# Antibody variants against a BON domain-containing protein

The starting antibody Fv covered a surface formed by two helical stretches and their adjoining loops, where tryptophans and leucines lay among polar and charged residues. This surface belonged to a BON domain-containing protein from the Terrabacteria group.

Target sequence: MNTRPSQQPPGHYELRIEGHLSEHWSTWFDGLTLTHADDGTTILRGPVTDQAQLHGLIARIRDLGATLLSVNVSDADS

Starting Fv: VH: EVTLKESGPALVKPTQTLTLTCTFSGFSGGGGSLVLGWIRQPPGKALEWLANILAEDFKHYNPSLKNRLTISKDTSKNQVVLTMTNMDPVDTATYYCARVTFQGFPVWGQGTMVTVSS VL: DIQMTQSPSSLSASVGDRVTITCLASEDIGDGLAWYQQKPGKAPKLLIYAADKLQSGVPSRFSGSGSGTDYTLTISSLQPEDFATYYCQQGFELPLTFGGGTKVEIK

Backbone model:
Amino acid sequence: MNTRPSQQPPGHYELRIEGHLSEHWSTWFDGLTLTHADDGTTILRGPVTDQAQLHGLIARIRDLGATLLSVNVSDADS
Amino acid sequence: EVTLKESGPALVKPTQTLTLTCTFSGFSGGGGSLVLGWIRQPPGKALEWLANILAEDFKHYNPSLKNRLTISKDTSKNQVVLTMTNMDPVDTATYYCARVTFQGFPVWGQGTMVTVSS
Amino acid sequence: DIQMTQSPSSLSASVGDRVTITCLASEDIGDGLAWYQQKPGKAPKLLIYAADKLQSGVPSRFSGSGSGTDYTLTISSLQPEDFATYYCQQGFELPLTFGGGTKVEIK
Repeated sequence: MNTRPSQQPPGHYELRIEGHLSEHWSTWFDGLTLTHADDGTTILRGPVTDQAQLHGLIARIRDLGATLLSVNVSDADS
Repeated sequence: EVTLKESGPALVKPTQTLTLTCTFSGFSGGGGSLVLGWIRQPPGKALEWLANILAEDFKHYNPSLKNRLTISKDTSKNQVVLTMTNMDPVDTATYYCARVTFQGFPVWGQGTMVTVSS
Repeated sequence: DIQMTQSPSSLSASVGDRVTITCLASEDIGDGLAWYQQKPGKAPKLLIYAADKLQSGVPSRFSGSGSGTDYTLTISSLQPEDFATYYCQQGFELPLTFGGGTKVEIK
């Protein structure tokens, strides 16, 4: 029985992007929620499995033409 | 910046399957995070979106054509391939490959004209 | 599906004129609107994104405005090279849809 599900546990991340993205883009970020902030930014929030997935997500945001403003990790009780 | 070039047949007979290839280059990464799409334009008419693809499990089709379209991406060859079945003369159009971003379609290929006739 | 209705379908104007093209969405699309310029035999060129943001390399005489369902492309002083067909496109929801186009003719 394998007792280690992955080499790195999943974390909750908040990625802030300049501008408001149209809602259909949420389908390109399975597992993350997309919300618009009052300051004119878009926040992608949710679980990211490991650092490799995080860097892949950052590259996707870059290649979709967005300006990434911040990446924050948070503690998720769930 | 990314450059795109479409290739495929100029003439297709009705009922045949069209296969179009978009070759992409000029990017700094492996292309695994590029989203590419296909748009067509019948002569003298408006543009119609066909499909977008990031990866095999991450693609969307225009639902009006979904039974006829298949899109695939091979980053090792820097290619996206669109297949459209059961071609009809009304499908005569210029077919464009384009980069898909949050801003829309900022980069287009030059397009390839496909005529469907006997 | 969200339908995009452009008006006028064509117009004629002189060099130096202010030209206004409108685009109506059948549903609220927020700022999910882009404008394209297409010259004969060429691929479309992105001019405006997010309703009012100017794409890099596009002359400042082009501007976009609007929100909700009503959007406008303005050319503040028409130039000879602006002879083209202009399309709006909503990127709010799939399927992505384009307006029918507005042909601008220079007289």

All structures and outcomes here came from computed predictions of the interface, and no affinity was measured. Antibody residues are marked VH or VL and numbered sequentially along each chain; unmarked residues belong to the target. Each round was compared with the baseline, the best design up to that point.

## Round 1: VH V100K

VH Val100 in CDR-H3, which rested against Trp25, was replaced by lysine. Predicted binding was unchanged, and valine stayed. The lysine also lay against Trp25, probably because its hydrocarbon stem could stand in for valine.

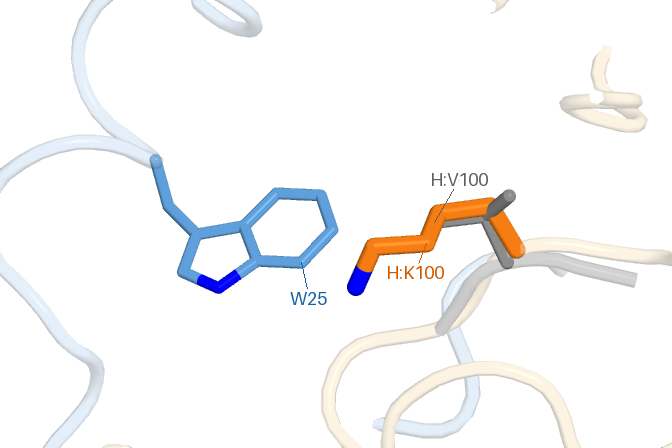
VH V100K beside Trp25, with the old side chain in gray, the new one in orange and the target in blue. Each close-up shows one of several predicted models, with close polar atoms joined by dashes; the text goes by what most predictions agree on, which may be fewer bonds.

## Round 2: VH L34I + VH L54Y

VH Leu34 in CDR-H1 had touched Asp63, while VH Leu54 in CDR-H2 lay against Trp28 and Arg60. The modelled interface was no better or worse, so neither change was kept. VH Ile34 made no stable contact and VH His60 left Trp28, but VH Tyr54 met both Trp25 and Trp28, which may have offset those losses.

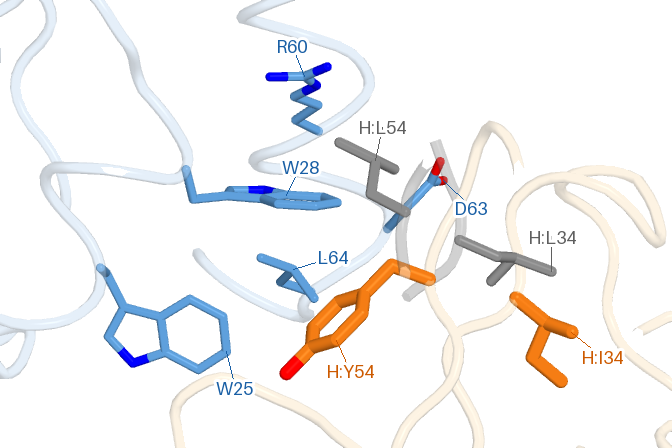
VH L34I + VH L54Y with Trp25, Trp28, Arg60, Asp63 and Leu64.

## Round 3: VH N52S + VL D31E

VH Asn52 had contacted Trp28, and VL Asp31 had only grazed His20. Replacing both left predicted binding about the same, and the baseline stood. Neither new residue held a steady contact, suggesting that the original ones contributed little.

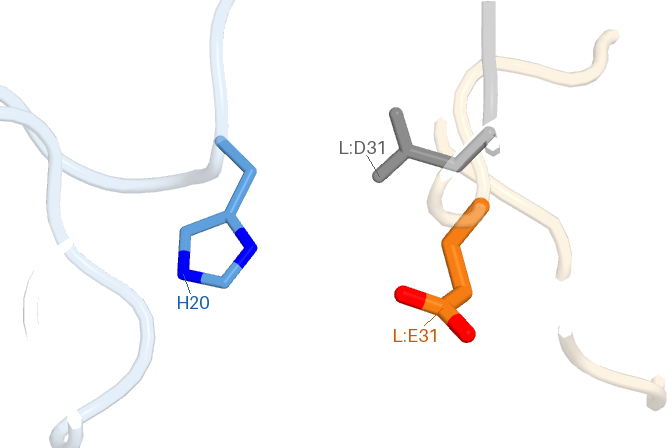
VL D31E shown with His20.

## Round 4: VL F92E

VL Phe92 in CDR-L3 had leaned on Glu23 while its backbone hydrogen-bonded to His24. Glutamate here was predicted to strengthen binding and entered the baseline. VL Glu92 sat against Ser22 instead, and VL Asp31 settled against His20. A polar side chain probably suited this polar loop better than a phenyl ring did.

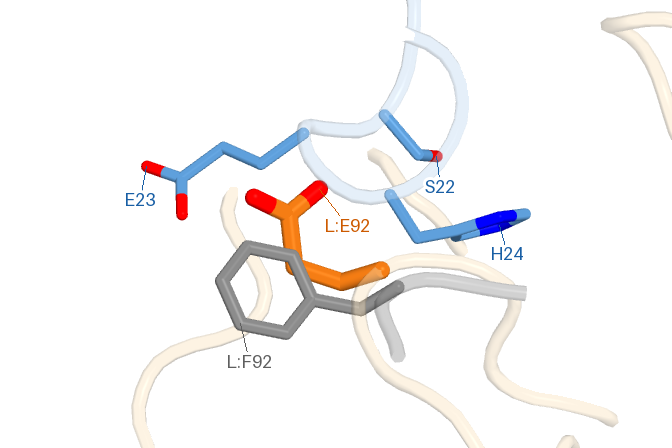
VL F92E beside Ser22, Glu23 and His24.

## Round 5: VH A55G + VH F102R

VH Ala55 had no stable target contact. VH Phe102 had nestled among Leu21, Trp25, Phe29, Leu64 and Ala66, with a backbone-to-backbone hydrogen bond to Leu64. The modelled interface improved, and both changes were carried forward.

VH Arg102 kept that bond, lay along Leu64, Gly65 and Ala66, and hydrogen-bonded to the backbone of Glu18 and His20. Elsewhere, VH Phe58 gained Thr27 and Asp30, and VH His60 gained Thr27. VH Val35 lost Leu64, and the VL contacts gained in round 4 lapsed. Arginine's ability to reach backbone carbonyls may have helped, as may glycine's flexibility in CDR-H2, but their effects were not separated.

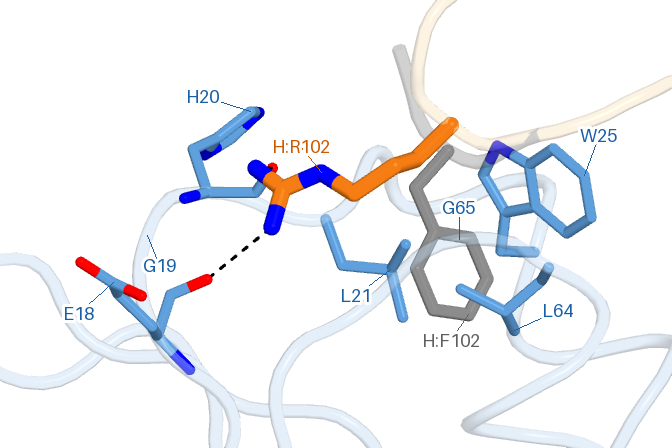
VH F102R among Glu18, Gly19, His20, Leu21, Trp25, Leu64 and Gly65.

## Round 6: VH L54N + VL L94N

Asparagine replaced VH Leu54, which touched Trp28 and Arg60, and VL Leu94, which touched His24. Predicted binding was reduced, and both leucines stayed. VH Asn54 retained only Trp28, VL Asn94 remained on His24, and VH Phe58 lost Thr27 and Asp30. New VH contacts with His24 and Trp25 evidently did not compensate. Amides were probably poorer partners than leucine for the aromatic rings, though either change could have been responsible.

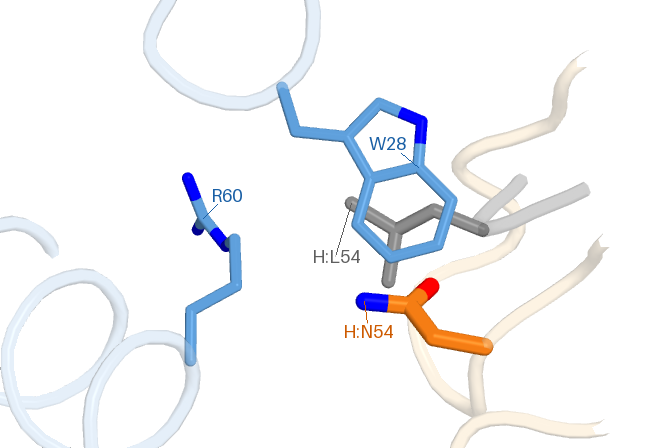
VH L54N with Trp28 and Arg60.

## Round 7: VH F27L + VH F58T

VH Phe27 had no steady hold on the target, whereas VH Phe58 in CDR-H2 spanned Thr27, Trp28 and Asp30. The pair improved predicted binding and joined the baseline. VH Thr58 kept Thr27 and Trp28, while VH Val35 and VH Leu54 both reached Trp25. Packing was lost between VH Asn52 and Trp28, VH Leu54 and Arg60, and VH His60 and Thr27. Reduced bulk may have let the loops settle around the tryptophans.

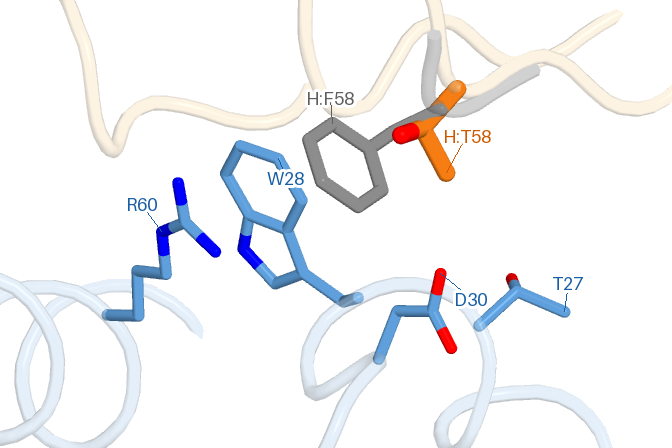
VH F58T with Thr27, Trp28, Asp30 and Arg60.

## Round 8: VH L54I + VL E92I

In this baseline, VH Leu54 bridged Trp25 and Trp28, and VL Glu92 hydrogen-bonded to His20 and Ser22. With isoleucine at both positions, the modelled interface deteriorated sharply, and the variant was dropped. VH Ile54 exchanged Trp25 for Arg60, while VL Ile92 merely brushed His20, Ser22 and His24. Lost VL hydrogen bonds and poorer tryptophan coverage could both have mattered, despite new CDR-H1 bonds to Ala59 and Asp63.

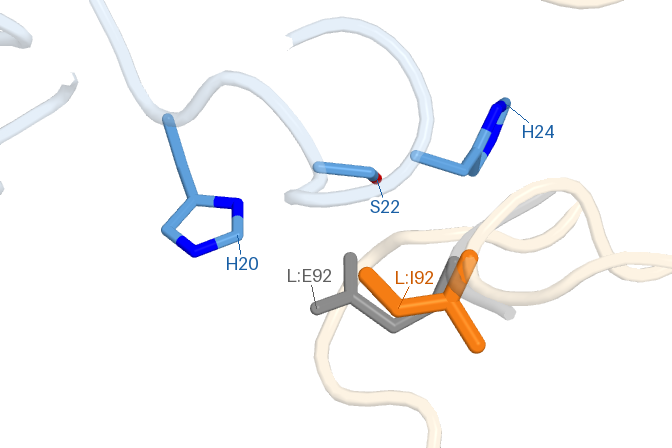
VL E92I with His20, Ser22 and His24.

## Round 9: VH G32K

Lysine replaced VH Gly32, a CDR-H1 residue in glancing contact with Trp28. Predicted binding held level, and glycine was retained. The lysine likewise only skimmed Trp28, so its added length and charge apparently found no partner.

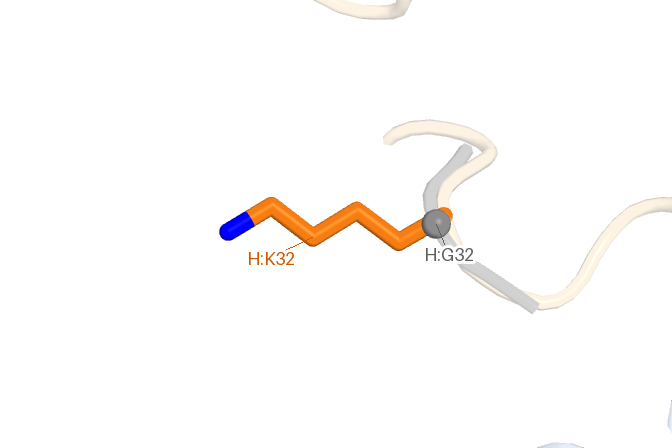
VH G32K, with no target residue near enough to be drawn.

## Round 10: VH L27F

VH Leu27, which had no stable target contact, reverted to phenylalanine. This made no appreciable difference to predicted binding, and leucine remained. The restored ring did not engage the target either, which pointed to VH F58T as the source of the gain in round 7.

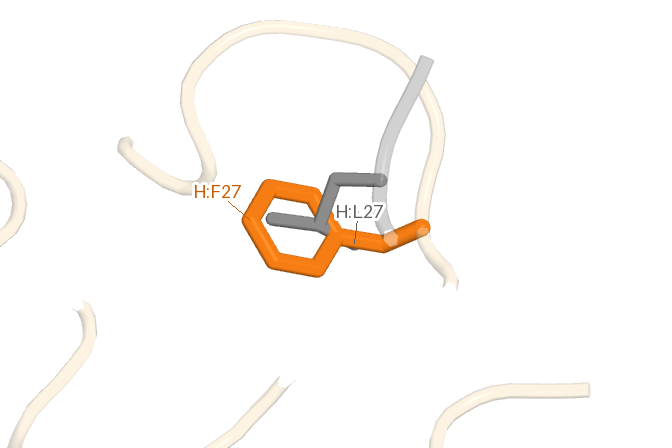
VH L27F, with no target residue within drawing range.

## Round 11: VH R102E

This change reversed the charge of VH Arg102, which bonded to the backbone of Glu18, His20 and Leu64. Predicted binding was unchanged, and arginine stayed. VH Glu102 preserved the Leu64 bond, rested on Leu21 and hydrogen-bonded to Ser22 and Trp25. The site seemed to offer alternative polar partners, making positive charge dispensable.

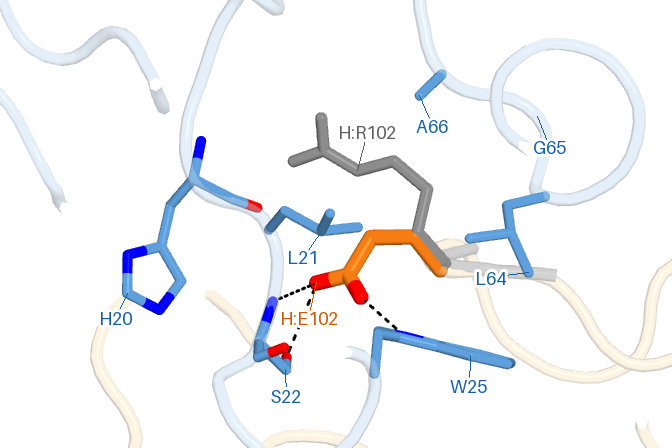
VH R102E among His20, Leu21, Ser22, Trp25, Leu64, Gly65 and Ala66.

## Round 12: VH G55E + VL L94S

VH Gly55 had grazed Trp28, and VL Leu94 had lain against His24. Together, the changes were predicted to weaken binding greatly and were discarded. VH Glu55 formed a salt bridge with Arg60, but VL Ser94 scarcely reached His24. CDR-H2 gained contacts with Trp28 and Arg60, while VH Val35 and VH Leu54 lost Trp25 and VH Thr58 lost Thr27. The salt bridge may have drawn the loop out of position, serine may have been too small to cover His24, or both.

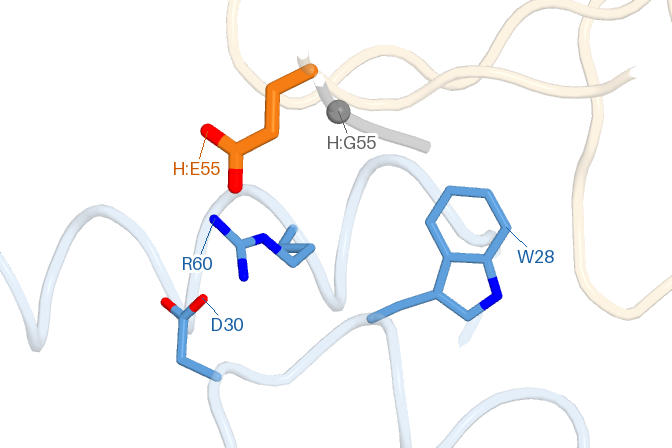
VH G55E with Trp28, Asp30 and Arg60.

## Round 13: VH R102Q + VH Q103H

VH Arg102 had reached the backbone of Glu18 and His20, and VH Gln103 had hydrogen-bonded to that of Gly65. The modelled interface fared about equally well with the replacements, leaving the baseline in place. VH Gln102 lay against Leu21 and Leu64 and kept the backbone bond to Leu64, whereas VH His103 hardly met Gly65. Contact with Leu21 perhaps balanced the missing hydrogen bonds.

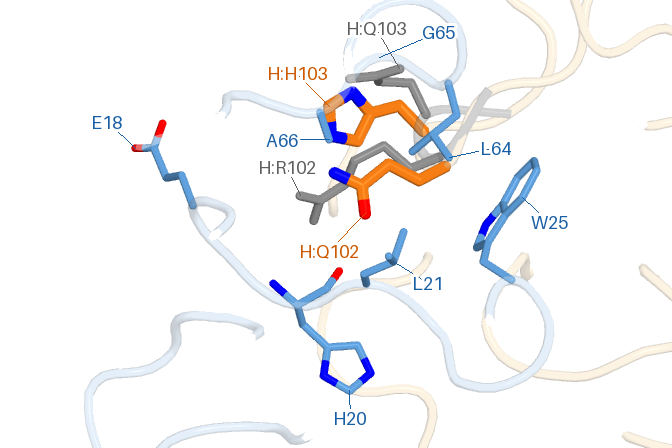
VH R102Q + VH Q103H with Glu18, His20, Leu21, Trp25, Leu64, Gly65 and Ala66.

## Round 14: VH R102Q + VL G91N

The same change to VH Arg102 was paired with one at VL Gly91, whose backbone bonded to Ser22 and His24. Predicted binding was again unchanged, and neither was adopted. VH Gln102 touched Leu21 and hydrogen-bonded to His20, Ser22, Trp25 and Leu64. VL Asn91 preserved the glycine's bonds, presumably because they required only the main chain.

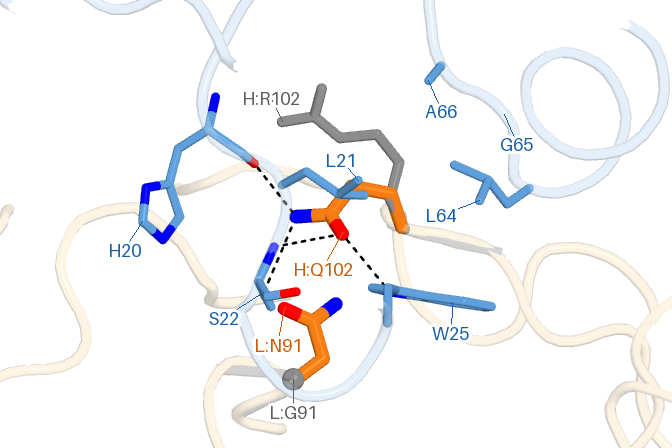
VH R102Q + VL G91N with His20, Leu21, Ser22, Trp25, Leu64, Gly65 and Ala66.

## Round 15: VH V100I + VH Q103Y

VH Val100 had contacted Trp25, and VH Gln103 had both touched and bonded to Gly65. The modelled interface deteriorated, so the baseline was kept. VH Ile100 stayed on Trp25, but VH Tyr103 only brushed Gly65. VH Leu54 lost Trp25, and VH Arg102 shifted its packing from Leu64 to Leu21. Since losing the Gly65 bond had been tolerated in round 13, added bulk disturbing the neighbours was a plausible cause.

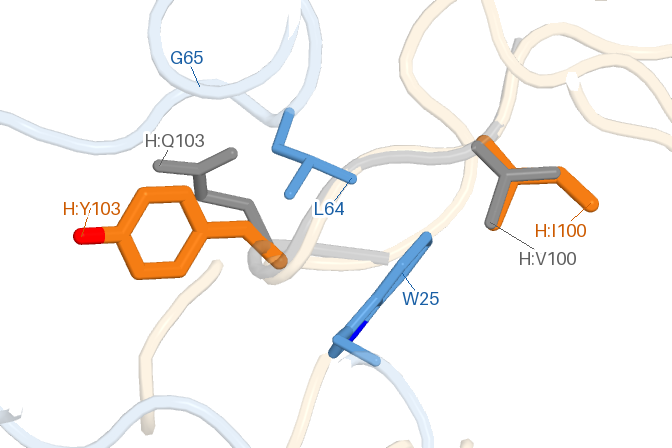
VH V100I + VH Q103Y with Trp25, Leu64 and Gly65.

## Round 16: VH L54F

VH Leu54, lying across Trp25 and Trp28, became phenylalanine. Binding was predicted to be much the same, and leucine was kept. The ring contacted both tryptophans and apparently did the same job, while VH His60 gained contact with His24.

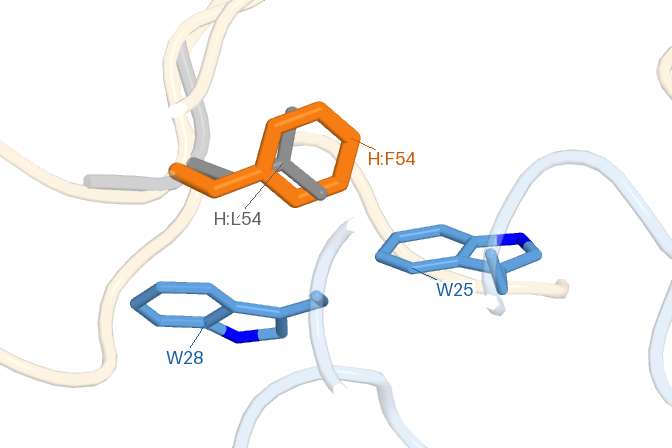
VH L54F beside Trp25 and Trp28.

## Round 17: VH L54V

Valine next replaced VH Leu54 at the same tryptophan pair. Predicted binding fell, and the change was set aside. VH Val54 reached Trp28 but not Trp25, and VH Thr58 lost Thr27. A short side chain branching near the backbone probably could not span both rings, consistent with isoleucine's loss of Trp25 in round 8.

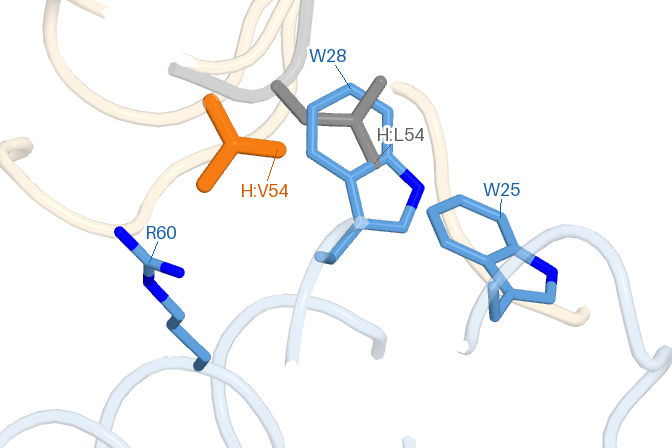
VH L54V with Trp25, Trp28 and Arg60.

## The final design: VH F27L + VH A55G + VH F58T + VH F102R + VL F92E

The best design overall was the baseline established in round 7. Its predicted binding was greatly improved over the start, and its interface was modelled with confidence.

Final Fv: VH: EVTLKESGPALVKPTQTLTLTCTFSGLSGGGGSLVLGWIRQPPGKALEWLANILGEDTKHYNPSLKNRLTISKDTSKNQVVLTMTNMDPVDTATYYCARVTRQGFPVWGQGTMVTVSS VL: DIQMTQSPSSLSASVGDRVTITCLASEDIGDGLAWYQQKPGKAPKLLIYAADKLQSGVPSRFSGSGSGTDYTLTISSLQPEDFATYYCQQGEELPLTFGGGTKVEIK

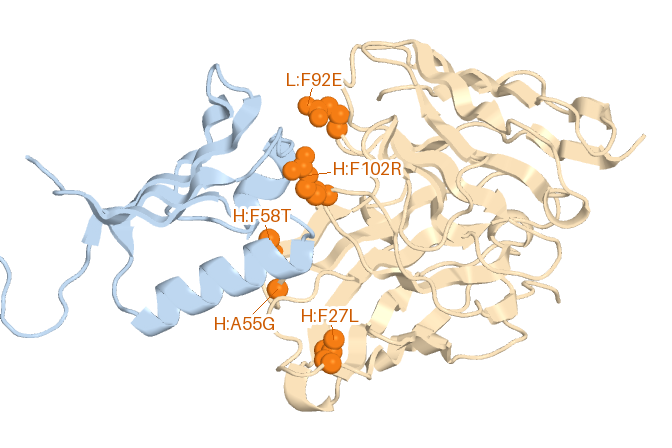
The final complex, with the target in pale blue, the Fv in pale orange and side chains that differ from the start as orange spheres.

## What the predictions favored

At Trp25 and Trp28, the predictions favored a nonpolar cover, supplied by VH Val35, VH Leu54 and VH Val100. VH position 54 suited leucine or an aromatic residue able to span both rings. At VH position 58, next to Thr27 and Trp28, compact threonine was preferred to phenylalanine.

Along the target's loops, the models favored hydrogen-bonding partners. VL Glu92 engaged His20 and Ser22, and VH position 102 accepted arginine, glutamate or glutamine, always with its backbone bonded to Leu64. Around these, VH Ser33 and VH Arg99 held Asp63, VH Gln103 met Gly65, and VL Leu94 and the backbone of VL Gly91 engaged His24.

The clearest change to avoid was valine at VH position 54. Paired changes also argued, less directly, against asparagine or isoleucine there, isoleucine at VL position 92, small polar residues at VL position 94, glutamate at VH position 55, and combined extra bulk at VH positions 100 and 103. Overall, the predictions favored keeping both tryptophans covered and the polar loop paired over adding a salt bridge nearby.